Remodeling a minibinder against a Phytophthora RxLR effector

The starting design is an 86-residue helical minibinder that lays its third and fifth helices against a largely helical surface of an RxLR effector protein from Phytophthora. All structures and binding effects here are computed, and none has been tested at the bench.

Target sequence: MYKRENPNIPTKSVIDTLMTYYSNEALSQVIKNVKKTAVTKTKPTYYENALLDKWAASGKAPAYAVNMLGTSKADQKRLMSIYLEKIKSTASD

Starting binder: SLEIERLIDELEALPPNAALAAKGGGPRAKERILKAIEITLNMAERPFSSKEEFLRVLKENYPYFLSAPYPKAFAEALRIIYRSIQ

On binder helix 3, I37 sits among target Y22, L27 and V30, L41 meets target I15, L18 and Y47, and E45 hydrogen-bonds to that same Y47. On helix 5, F74 rests against target L18 and Y22, while A77, I80 and I81 gather around target V14. Binder Y70, in a loop, covers target Y21 and Y22. Each mutant is made from, and compared with, the best design so far, called the parent sequence.

The first mutant carries I80→L, I81→Y and I85→Y on helix 5, and computed binding goes down. L80 keeps target S13 but lets go of P10 and V14, and Y81 also leaves V14. Y85 reaches target R4, apparently a poor trade for hydrophobic packing around the valine.

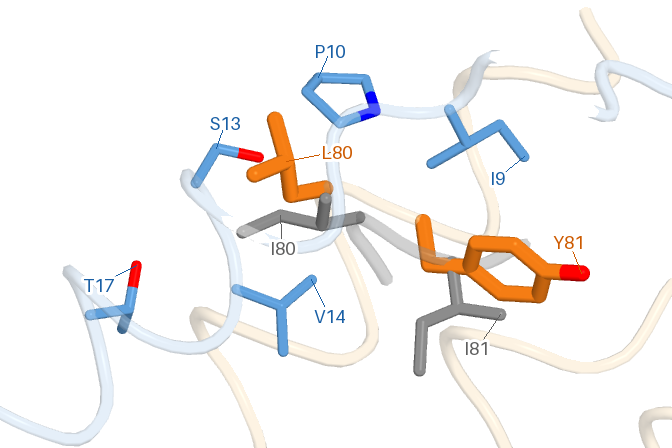
I80→L and I81→Y near target P10, S13 and V14, with old side chains gray, new ones orange and target residues blue. Only one of the repeated predictions is pictured each time, with dashes for its possible hydrogen bonds; the text goes by what most predictions agree on, which may be fewer bonds.

With I37→H, A73→F and F74→I, the design is far less likely to bind, by the model. It has no reliable placement, so its contacts cannot be read. Plausibly, polar histidine at 37 and a bulky ring at 73 spoil the fit around target Y21, Y22 and L27.

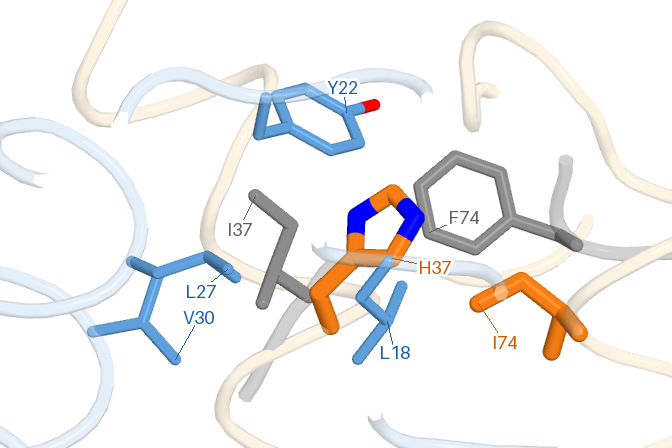
I37→H and F74→I beside target L18, Y22, L27 and V30.

On helix 3, E38→V, L41→I and E45→Y make a poorer predicted binder. V38 retains target V34 but not V30. I41 has the same packing partners as leucine, yet its backbone hydrogen bond to target Y47 disappears, and Y45 keeps only target Y46. Leaving Y47 less well held may be the cost.

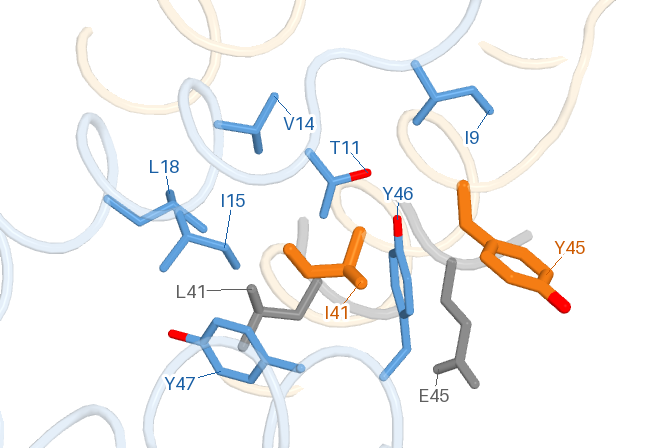
L41→I and E45→Y with target I15, L18, Y46 and Y47.

Computed binding falls with I37→Y, E38→Y and T40→I. Y37 gains target L18 and A26 but loses L27, Y38 gives up target V30, and residue 40 still only grazes the surface. The rings may be too bulky to seat well against this target helix.

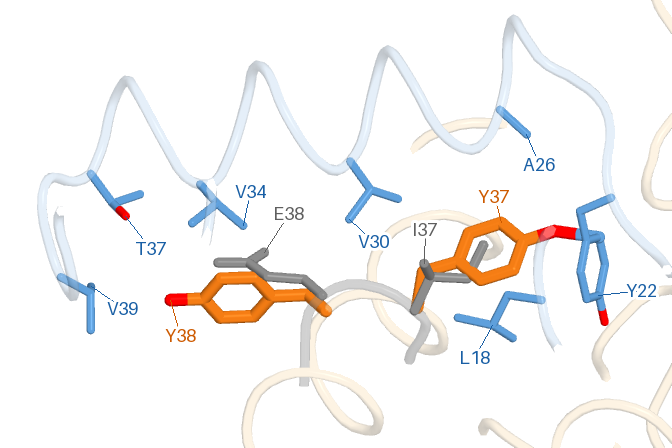
I37→Y and E38→Y facing target L18, Y22, V30 and V34.

Combining E45→D, A68→G and F74→E sends computed binding sharply down, and no dependable complex emerges. A likely burden is the carboxylate placed where phenylalanine covered target L18 and Y22, though the shorter aspartate and a more flexible loop could contribute.

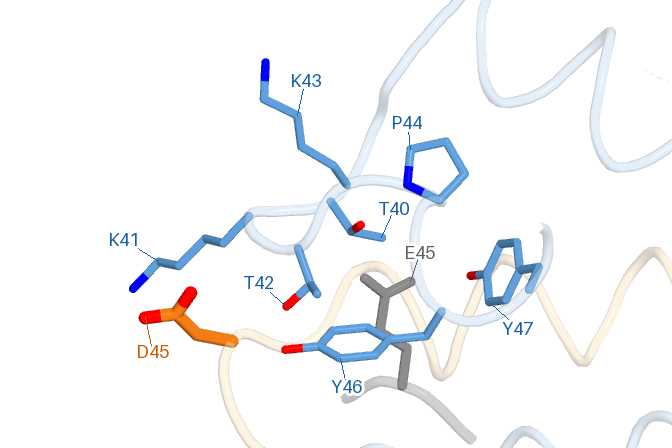
E45→D laid onto the parent's pose, near target K43, P44 and Y47.

After I37→V, Y70→F and I81→A, the model finds binding much less likely and cannot settle on an arrangement. Each replacement trims a contact residue: 37 against target Y22, L27 and V30, 70 over target Y21 and Y22, and 81 against target V14. The small losses may add up across the interface.

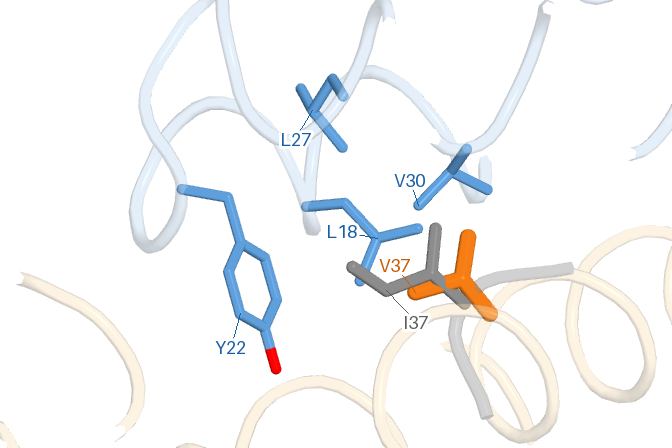
I37→V beside target L18, Y22, L27 and V30.

The mutant with T40→I, L41→D and A73→V is a much poorer predicted binder, with its position on the target unresolved. In the parent sequence, L41 lies against target I15, L18 and Y47. Burying a charge there should be expensive, which makes aspartate the main suspect, though it is not tested alone.

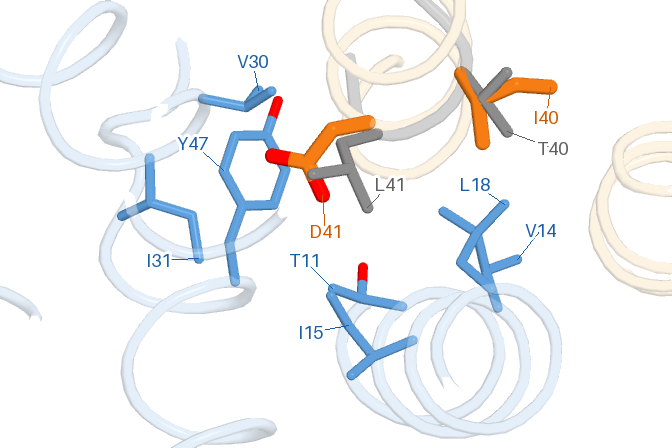
L41→D and T40→I laid onto the parent's pose, near target V14, I15, L18 and Y47.

E38→F, F74→W and A77→Y lower computed binding greatly and leave no trustworthy pose. All three add bulk. Since the small A77 already touches target V14, a tyrosine there could hold helix 5 off the surface.

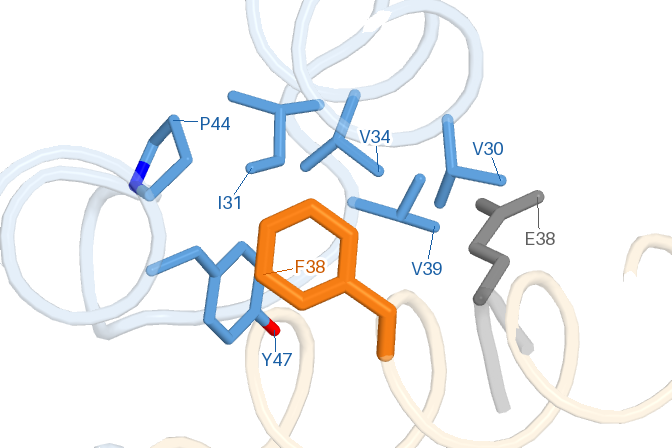
E38→F laid onto the parent's pose, near target V30, I31 and V34.

With L34→E, E45→M and Y70→Q, computed binding goes up, and this mutant becomes the parent sequence. E34 keeps target V30 and exchanges A26 for Q29, while Q70 stays on target Y21. M45 gives up the hydrogen bond to target Y47 and lies against P44 and Y47, two rings that may suit a flexible, nonpolar side chain. Binder L41 loses target I15, and the three contributions cannot be separated.

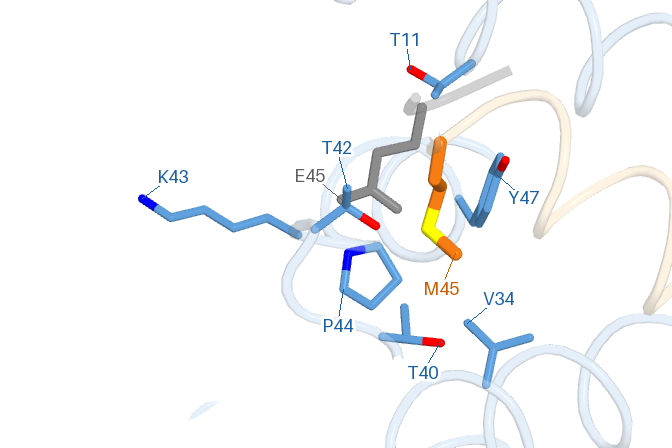
E45→M near target K43, P44 and Y47.

Next, I33→R, E38→S and M45→E give a poorer predicted binder. R33 adds target A26, and E45 restores the hydrogen bond to target Y47. However, the short S38 leaves target V34 and only brushes V30, and binder A77 slips off target V14. The lost packing seems to outweigh the polar gains.

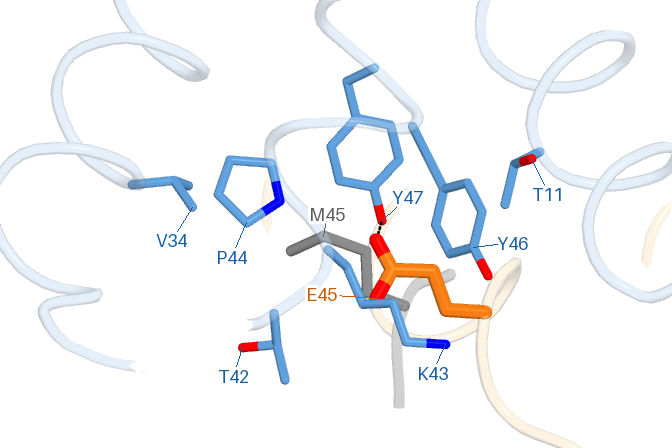
M45→E beside target T11, K43 and Y47.

I33→S, M45→E and F74→H leave computed binding about level, so none is kept. S33 nearly loses target Y22, but H74 and the backbone of Q70 both hydrogen-bond to it. E45 bonds to target Y47 and the backbone of K43. These bonds may roughly offset the thinner packing.

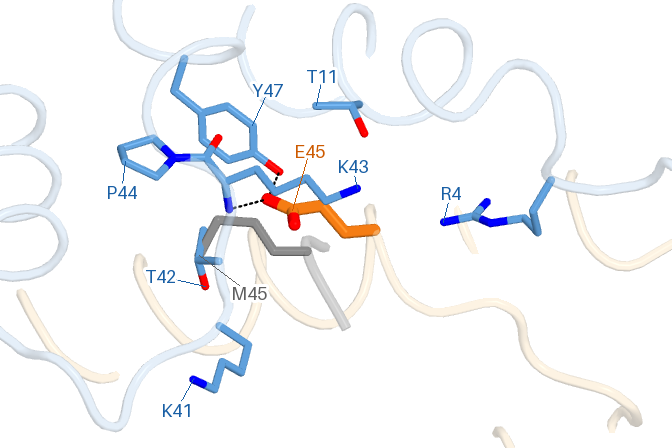
M45→E near target T42, K43 and Y47.

The design carrying I33→W, E38→V and M45→K is less likely to bind, by the model. W33 spans target Y22 and A26, but V38 loses target V30, and K45 moves from target P44 and Y47 to Y46. As with the earlier tyrosine at 45, the decline accompanies a shift away from Y47.

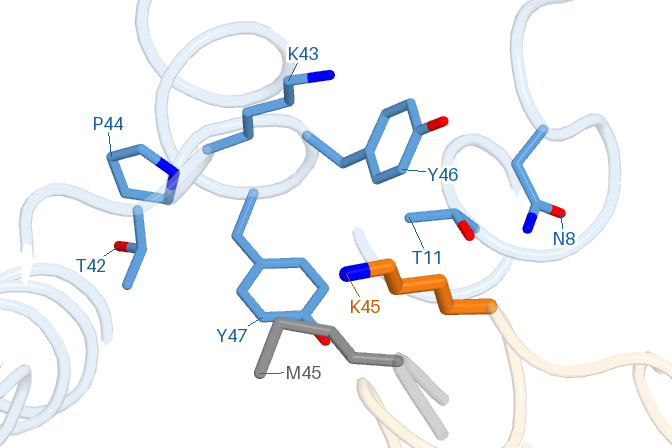
M45→K with target P44, Y46 and Y47.

M45→W, A73→I and I81→N bring computed binding far down, with the docking too uncertain to interpret. Larger side chains at 45 and 73 may crowd the target's tyrosines, and asparagine offers a polar amide where isoleucine met target V14.

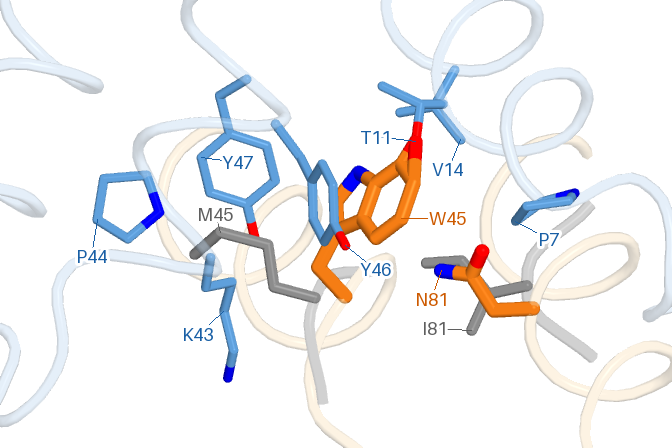
M45→W and I81→N near target T11, V14, P44 and Y47.

Introducing I37→Y, L41→W and K72→M yields a far poorer predicted binder, again without a credible placement. K72 only skims target Y21, so suspicion falls more on the two large rings, which replace aliphatic side chains at the center of the interface.

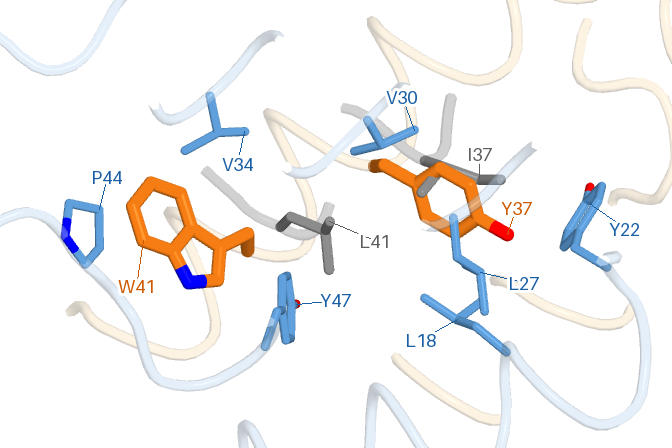
L41→W and I37→Y facing target L18, Y22, V30 and Y47.

I37→L, E38→K and F74→H make a better predicted binder, and all three pass into the parent sequence. L37 keeps target Y22, L27 and V30 while adding L18 and A26. K38 trades packing on target V30 and V34 for a hydrogen bond to N33. H74 and the backbone of Q70 bond to target Y22, and the backbone of M45 bonds to target K43. Leucine may cover the part of target L18 that phenylalanine vacates, which could explain why H74 fares better in this combination.

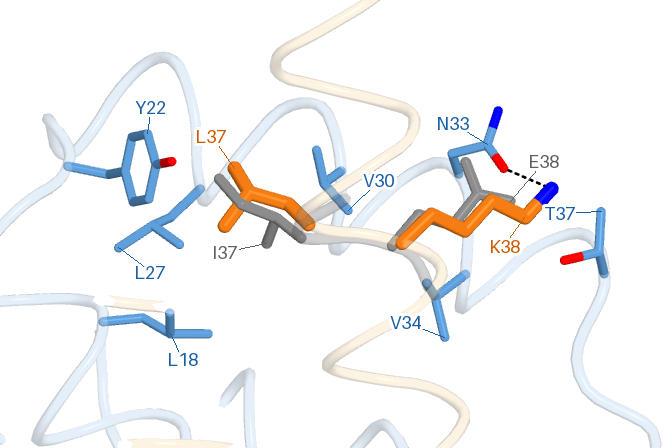
I37→L and E38→K with target L18, Y22, L27, V30 and N33.

With M45→Y, R46→P and E76→R, computed binding goes down. Y45 again turns to target Y46, abandoning V34, P44 and Y47, while P46 in the following loop hardly reaches the target. R76 retains the hydrogen bond to target Y21 but loses T17, and binder L41 comes off target L18. The contacts gained elsewhere apparently do not compensate.

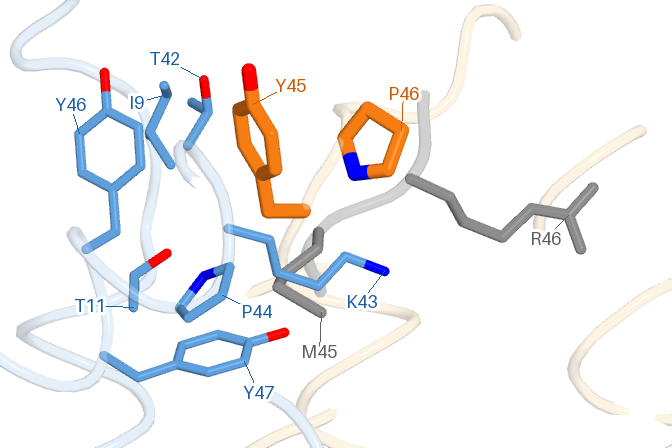
M45→Y and R46→P near target T42, K43, Y46 and Y47.

N17→K, K23→N and P27→K leave the design about as likely to bind, by the model, and the parent sequence stands. These positions, in a loop, helix 2 and helix 3 respectively, make no lasting contact with the target before or after replacement.

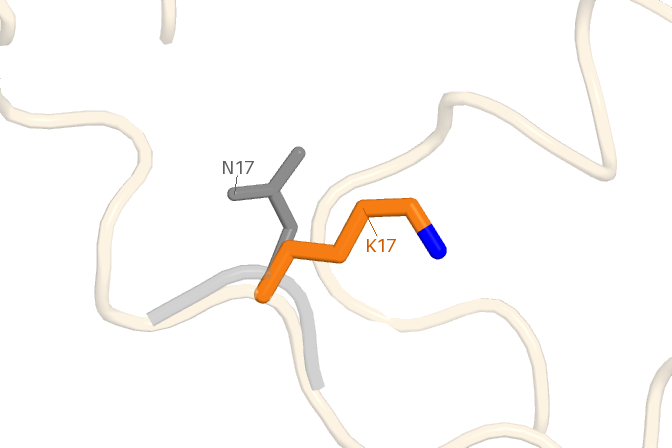
N17→K, with no target residue near enough to draw.

L37→I, M45→L and Q70→L reduce computed binding. I37 gives back target L18 and A26, L45 keeps target Y47 but loses V34, K43 and P44, and L70 lacks the backbone hydrogen bond to target Y22. All three new residues are hydrophobic, which suggests that shape and reach matter as well as greasiness.

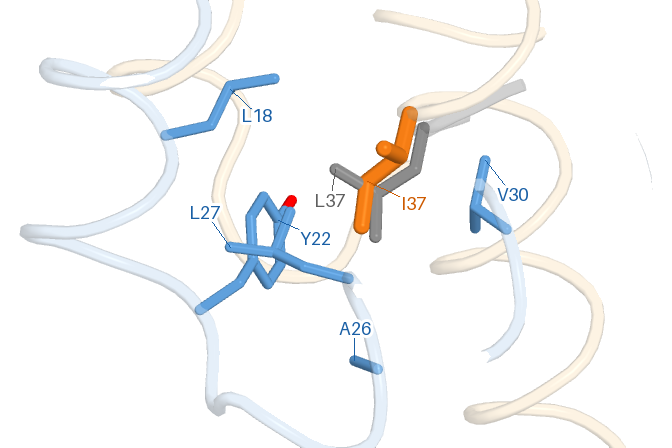
L37→I among target L18, Y22, A26, L27 and V30.

The mutant with L37→V, E76→A and A77→V is a poorer predicted binder. V37, branched near the backbone like isoleucine, also misses target L18 and A26. A76 cannot hydrogen-bond to target Y21, and binder K38 loses its bond to target N33. V77 adds target T17 and L18, seemingly too little in return.

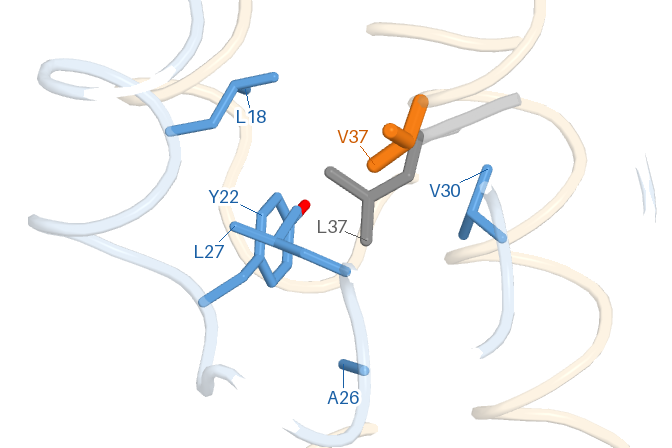
L37→V among target L18, Y22, A26, L27 and V30.

The best design therefore carries L34→E, I37→L, E38→K, E45→M, Y70→Q and F74→H. It is a far better predicted binder than the start, with a confidently modeled interface.

Final binder: SLEIERLIDELEALPPNAALAAKGGGPRAKERIEKALKITLNMAMRPFSSKEEFLRVLKENYPYFLSAPQPKAHAEALRIIYRSIQ

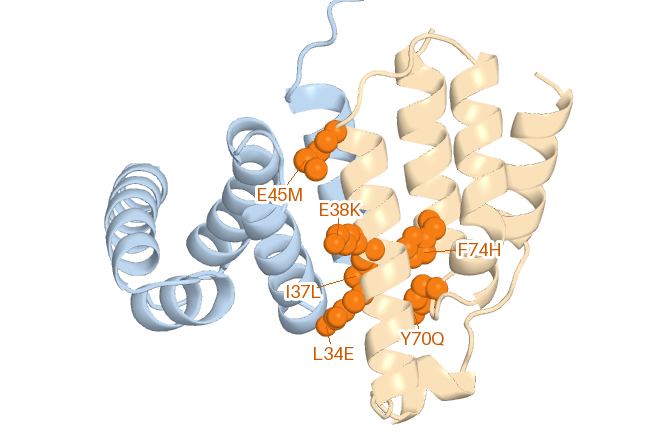
The whole final complex, with the target pale blue, the binder pale orange and side chains that differ from the start as orange spheres.

Against this target, the predictions favor an aliphatic strip along binder helix 3: leucine at 37 spanning target L18, Y22, A26, L27 and V30, leucine at 41 against target L18 and Y47, and methionine at 45 reaching target P44 and Y47. On helix 5 they favor small residues at 73 and 77, with isoleucines at 80 and 81 around target V14. Polar residues fit where they have partners: K38 with target N33, E76 with target Y21, and H74 and the Q70 backbone with target Y22.

Because replacements always come in groups, these preferences are inferences. With that caution, the predictions argue against large rings at 37, 41 and 77, acidic residues at 41 and 74, beta-branched residues in place of L37, side chains at 45 that stray from target Y47, and anything that uncovers target V14.